# Side-chain preferences of a minibinder against a bacterial HEPN domain-containing protein

The target, a bacterial HEPN domain-containing protein, has this sequence: MEVKKQIEHWINTAVDDLETAELLIKNNKILFGLFICHLCIEKGIKAHVVRCTFNVPPKVHNLSYLLEKTDLIPSESQLLFCDTLMYYQLEGRYPAFYPKIPTQAKSEEILQQTKDLLQWLKAKL

The starting minibinder, 79 residues long, has this sequence: SVEIMYRQLYAIYRNNFGMPEEPAKKLLEETRRRFAGIEVEASKIVGRIVKESGGNPSREDLFILMGELAGLNEEYLNQ

Computed backbone of the complex, before any changes:
Amino acid sequence: MEVKKQIEHWINTAVDDLETAELLIKNNKILFGLFICHLCIEKGIKAHVVRCTFNVPPKVHNLSYLLEKTDLIPSESQLLFCDTLMYYQLEGRYPAFYPKIPTQAKSEEILQQTKDLLQWLKAKL
Amino acid sequence: SVEIMYRQLYAIYRNNFGMPEEPAKKLLEETRRRFAGIEVEASKIVGRIVKESGGNPSREDLFILMGELAGLNEEYLNQ
């Protein structure tokens, strides 16, 4: 009921983030787009936190921590990809510690992996 | 004030992100969908960041803006 509505809002907002990330990456705002890729997966996992706990998800950005609050069993490659995304979690960092901007081709690969992981998260709802 | 927010955001997309007109318009349309129903709250965040940056937000100001707007969505989603 309300929990189902919250799950739907988290996952739908994650889908909106993916759209935004693609637009940014395709228009050379690569670091911003990759930051949004992280937010997209964070929201997708938070939908599962609500599904599993019936509670408001923690206000954290650590994907591994959030996954531990769910019954999901990601593959090793999915866990490694989550680590890649956390490299682009830039909120609160000083600019001197921002990651190097990857190539356009690498960024589009990360975008595709984000799409694939979000689809997996959606299928497990 | 909502109209002012969307003018400020469009200027950010065009000037600070350097996006061409058509992608900037698409991004603005996505922004309108995302904040439908919470535009007043969103406009306060955007207005503050633009004012505090003197109308020229830095890259860090833009990440702060995106983080605060994401937090606003999270508060709304938890209601």

The site is largely helical. Binder helix 2 lies along a stretch of the target running from acidic Asp17 and Glu19 to Leu23 and Asn27. Binder helix 4 crosses a hydrophobic patch around target Phe32 and continues towards target Trp10 and Lys46.

All structures and effects described here are computational predictions, and none has been checked by experiment. Each step compares a variant with the working design, the highest-ranked sequence up to that point. Replacements always refer to the binder.

## The hydrophobic patch and its charged surroundings

The first step, Leu62Glu/Gln79Asn, alters helix 4 and the C-terminus and is predicted to be very harmful. Leu62 rests against target Phe32, whereas Gln79 has no stable partner. The variant cannot be placed reliably on the target. A charge beside an aromatic ring is a plausible cause, although the two replacements are not tested separately.

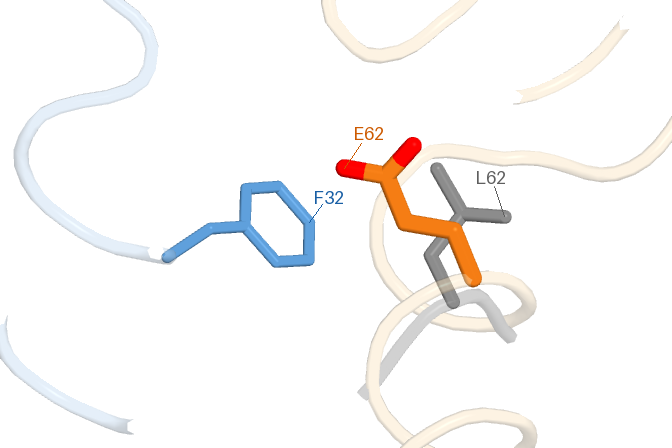
Leu62Glu is overlaid on the earlier design's pose near target Phe32, with the old side chain in gray, the new one in orange and the target in blue. Dashes in these pictures mark polar contacts in a single prediction; only those that persist from model to model count as bonds in the text.

Arg34Lys, in helix 2, is predicted to be neutral and is not retained. Lysine preserves the salt bridge to target Asp17, while losing both a hydrogen bond to target Thr20 and a close approach to the positive charge of target Lys43. These losses may offset each other.

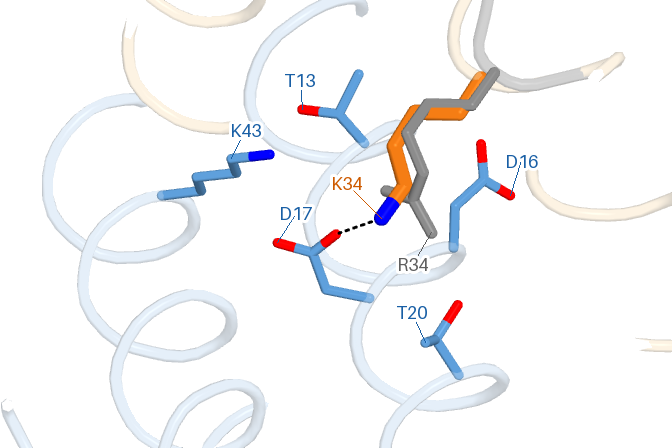
Arg34Lys is shown with target Asp17, Thr20 and Lys43.

With Glu75Asp, near the end of helix 4, the modelled interface improves, and this variant becomes the working design. Glutamate only grazes Lys59 in a target loop, but aspartate forms a salt bridge with it, and binder Glu74 also comes to lie against that lysine. Since the charge is unchanged, the shorter side chain probably positions it better.

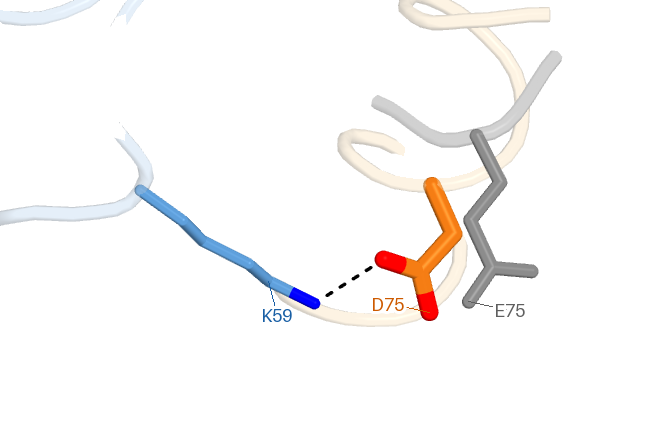
Glu75Asp is shown beside target Lys59.

Phe17Glu/Gly18Gln, where helix 1 gives way to a loop, is predicted to impair binding severely. Phe17 nestles against target Leu24, Lys29 and Phe32, and its backbone hydrogen-bonds to that lysine, which Gly18 scarcely reaches. No dependable pose emerges for the variant. Losing the aromatic ring could account for this, but so could losing a flexible glycine at the turn.

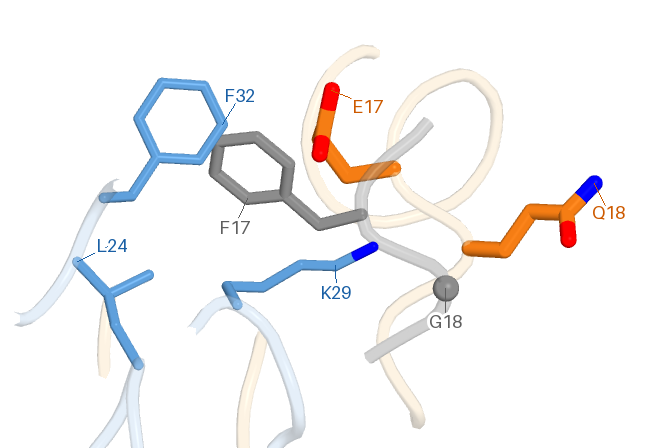
Phe17Glu/Gly18Gln is shown with target Leu24, Lys29 and Phe32.

## The middle of helix 2 and the face of helix 4

Glu30Val, in helix 2, is predicted to be strongly beneficial and is carried forward. Glutamate hydrogen-bonds to target Thr20 but holds its negative charge close to target Glu19. Valine instead makes nonpolar contact with target Asp16 and Glu19, and binder Arg34 gains contact with the same aspartate. Relief of repulsion, together with this packing, appears to outweigh the lost hydrogen bonds.

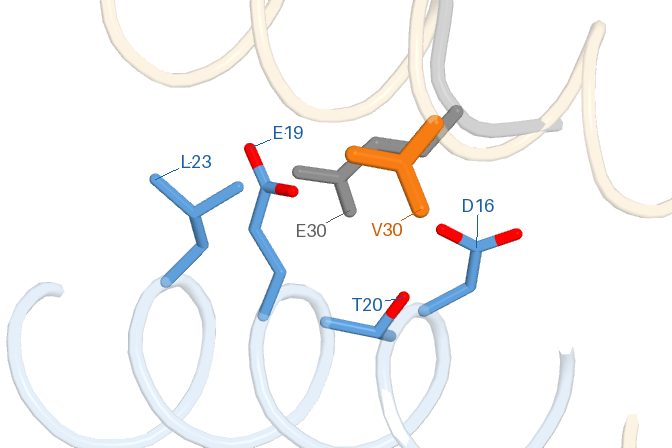
Glu30Val is shown among target Asp16, Glu19, Thr20 and Leu23.

At the end of helix 4, Leu77Phe is predicted to be deleterious. Leucine fits against target His9, Trp10 and Thr13 and makes a backbone hydrogen bond to target Gln6. Phenylalanine keeps only the histidine contact, and binder Asn73 loses its hydrogen bond to target Lys43. The rigid ring may be too bulky to settle here.

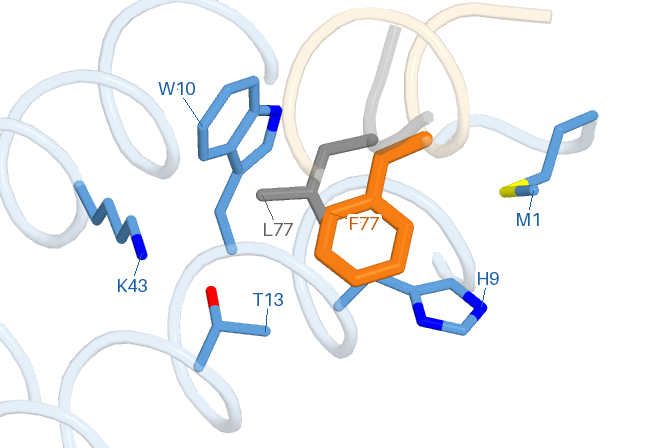
Leu77Phe is shown with target His9, Trp10, Thr13 and Lys43.

Val30Leu is predicted to be harmless but brings no gain, so valine stays. Leucine keeps the contact with target Glu19 and exchanges target Asp16 for Thr20. This part of helix 2 seems to accommodate either aliphatic side chain.

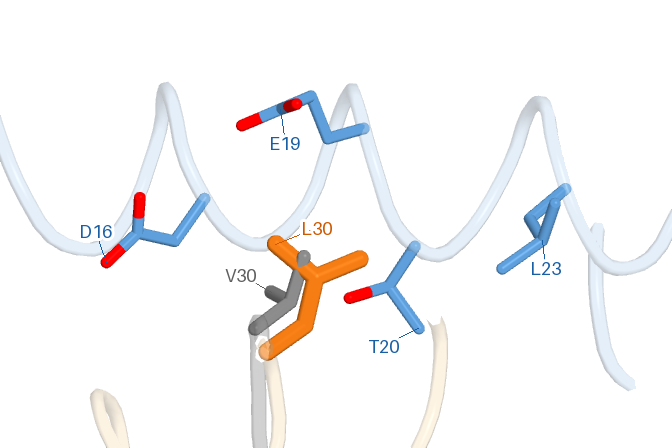
Val30Leu is shown with target Asp16, Glu19 and Thr20.

When helix 4 receives Phe63Ile/Asn78Leu, the modelled interface deteriorates. Phe63 sits among target Leu31, Phe32, Leu90 and Tyr98, and isoleucine trades the first of these for target Phe35. Position 78 touches target Val56 both before and after. Such modest differences do not explain the decline or show which replacement causes it.

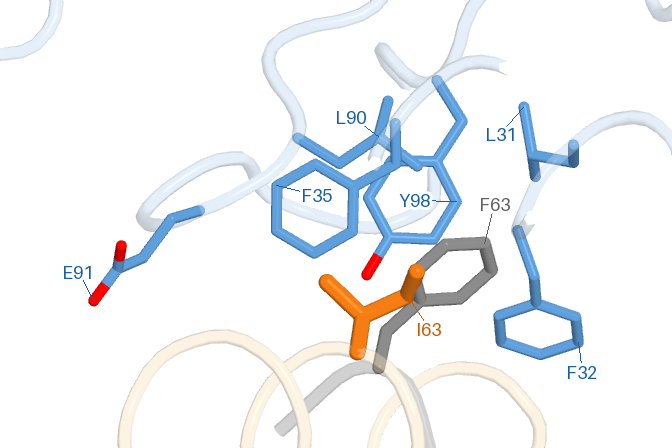
Phe63Ile is shown among target Leu31, Phe32, Phe35, Leu90 and Tyr98.

Met66Lys/Ala70Trp, in the middle of helix 4, leaves predicted binding about the same and is not adopted. Lysine retains methionine's contacts with target Phe32 and Phe35 but not Ile36. Where alanine meets target Leu39, tryptophan reaches target Thr20, Phe32 and Ile36, with a backbone hydrogen bond to target Lys43. The binder also shifts, drawing its Arg59 and Leu62 off target Phe32 while gaining contacts around target Trp10. Gains and losses plausibly balance.

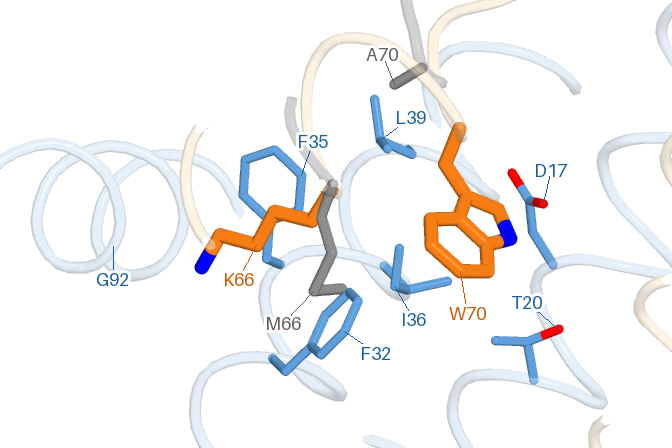
Met66Lys/Ala70Trp is shown with target Thr20, Phe32, Phe35, Ile36 and Leu39.

Leu27Gln/Glu74Ile spans helices 2 and 4 and is predicted to be highly deleterious. Glutamine keeps leucine's contacts with target Thr20 and Leu23 and adds a hydrogen bond to the threonine. Glu74, although close to the like charge of target Glu42, forms a salt bridge with target Lys46 and lies against target Trp10 and Lys59. Isoleucine gives all of these up for target Leu39. Binder Lys26 also loses target Leu23. The lost salt bridge is one possible cause, but neither replacement is examined alone.

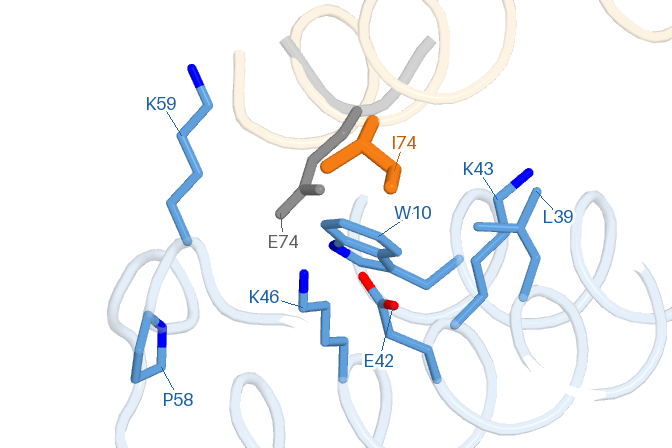
Glu74Ile is shown with target Trp10, Leu39, Glu42, Lys46 and Lys59.

## The start of helix 2 and positions along both helices

Pro23Arg, early in helix 2, is predicted to be neutral. Proline touches only target Asn27, whereas arginine also hydrogen-bonds to it and reaches target Leu23. The additional contacts bring no clear advantage, and the working design keeps proline at this step.

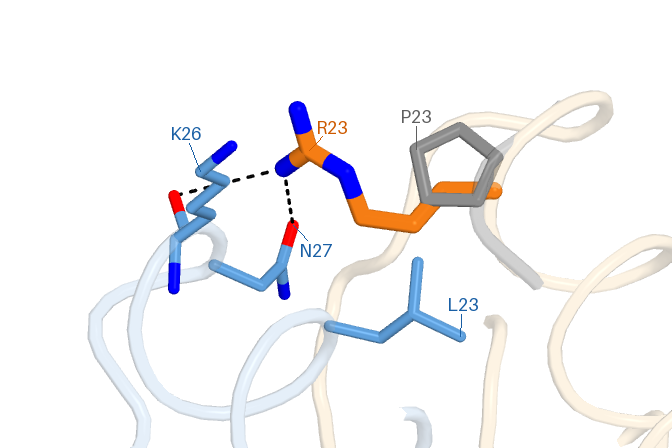
Pro23Arg is shown with target Leu23, Lys26 and Asn27.

With Phe63Val/Asn73Tyr in helix 4, the modelled interface holds steady, and the working design is unchanged. Valine contacts the same target residues as isoleucine does at position 63. Tyrosine replaces asparagine's hydrogen bond to target Lys43 with packing against target Thr13. An aromatic ring at position 63 therefore seems dispensable, at least in this pairing.

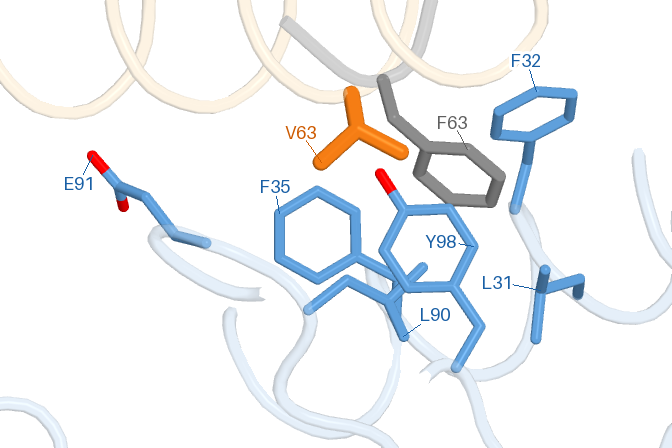
Phe63Val is shown among target Leu31, Phe32, Phe35, Leu90 and Tyr98.

Pro23Val is predicted to be neither helpful nor harmful and is set aside. Like proline, valine leans on target Asn27. Binder Met19 gains contacts with target Leu24 and Lys29, without evident benefit.

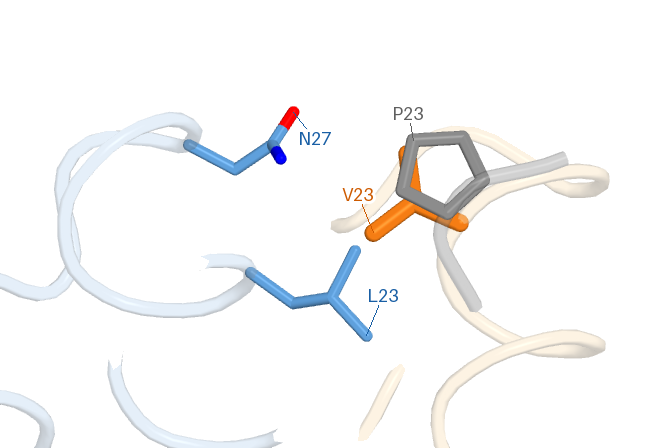
Pro23Val is shown beside target Leu23 and Asn27.

Further along helix 2, Val30Asn is predicted to impair binding. Asparagine gives up valine's packing against target Asp16 and Glu19 and only skims target Glu19, Thr20 and Leu23. Taken with the results for glutamate and leucine, this suggests that position 30 benefits from nonpolar packing as well as from the absence of negative charge.

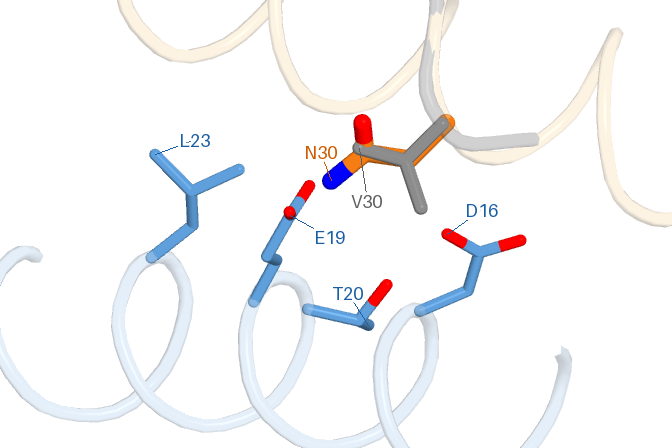
Val30Asn is shown with target Asp16, Glu19, Thr20 and Leu23.

In the loop before helix 2, Pro20Gln is predicted to be harmless, though it is not taken forward. Proline makes only glancing contact with target Asn27 and glutamine finds no lasting partner, as might be expected of a peripheral position.

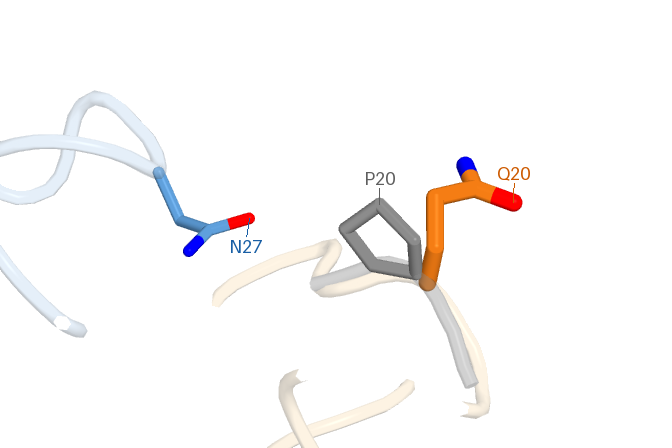
Pro20Gln is shown near target Asn27.

Pro23Asp/Arg34Lys, both in helix 2, is predicted to improve binding, and the pair enters the working design. Where proline simply touches target Asn27, aspartate hydrogen-bonds to it, contacts target Leu23 and forms a salt bridge with target Lys26. Lys34 maintains arginine's packing against target Asp16 and its salt bridge to target Asp17. The new charge pair is an attractive explanation, given the neutral result for Arg34Lys alone. However, that comparison uses an earlier design, so a joint effect remains possible.

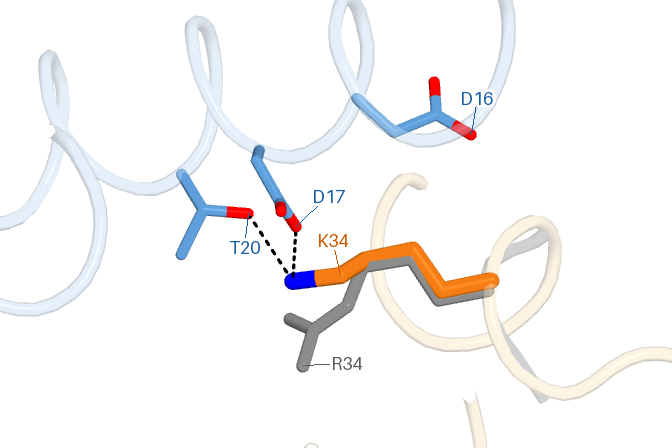
Arg34Lys is shown with target Asp16, Asp17 and Thr20.

Leu77Ser, in helix 4, is predicted to be neutral, and leucine is kept. Serine loses target Gln6 and Thr13 but stays against target His9 and Trp10 and hydrogen-bonds to the histidine, which binder Tyr76 now touches too. The position apparently accepts a small polar residue more readily than a large aromatic one.

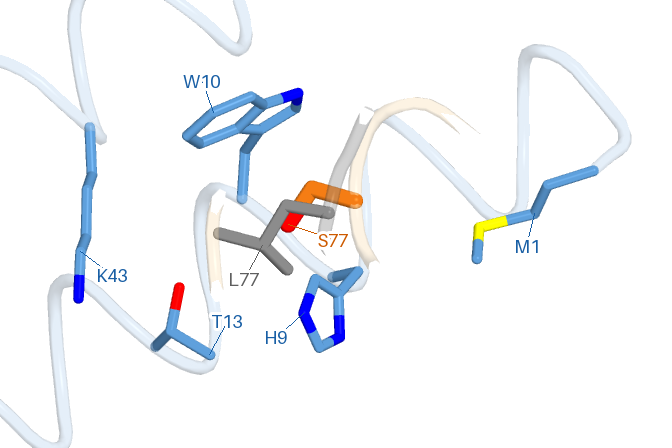
Leu77Ser is shown with target His9, Trp10 and Thr13.

## The interface as a whole

The highest-ranked design carries Pro23Asp/Glu30Val/Arg34Lys/Glu75Asp. Its interface is modelled with confidence, and it is predicted to bind much better than the starting design.

Its sequence is: SVEIMYRQLYAIYRNNFGMPEEDAKKLLEVTRRKFAGIEVEASKIVGRIVKESGGNPSREDLFILMGELAGLNEDYLNQ

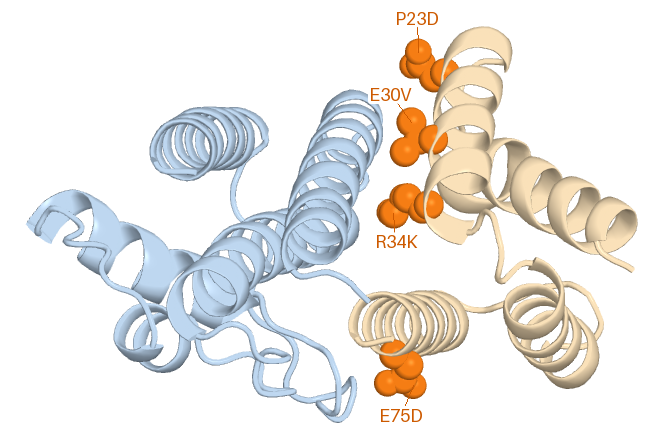
The final complex is shown with the target in pale blue, the binder in pale orange and the side chains that differ from the start as orange spheres.

The predictions favor a binder that covers the patch around target Phe32 with hydrophobic side chains, here Phe17, Leu62, Phe63 and Met66, with some latitude at positions 63 and 66. Around that patch they favor complementary charges. Binder Asp23, Glu74 and Asp75 pair with target Lys26, Lys46 and Lys59, respectively. Binder Arg33 meets target Asp16 and Glu19, and either lysine or arginine at binder position 34 meets target Asp17.

The clearest single preference is for an aliphatic residue, valine or leucine, at binder position 30, opposite target Glu19. The predictions argue against glutamate or asparagine there, and against phenylalanine at position 77. On the weaker evidence of paired replacements, they also discourage acidic residues at binder positions 17 and 62, and the combinations Leu27Gln/Glu74Ile and Phe63Ile/Asn78Leu.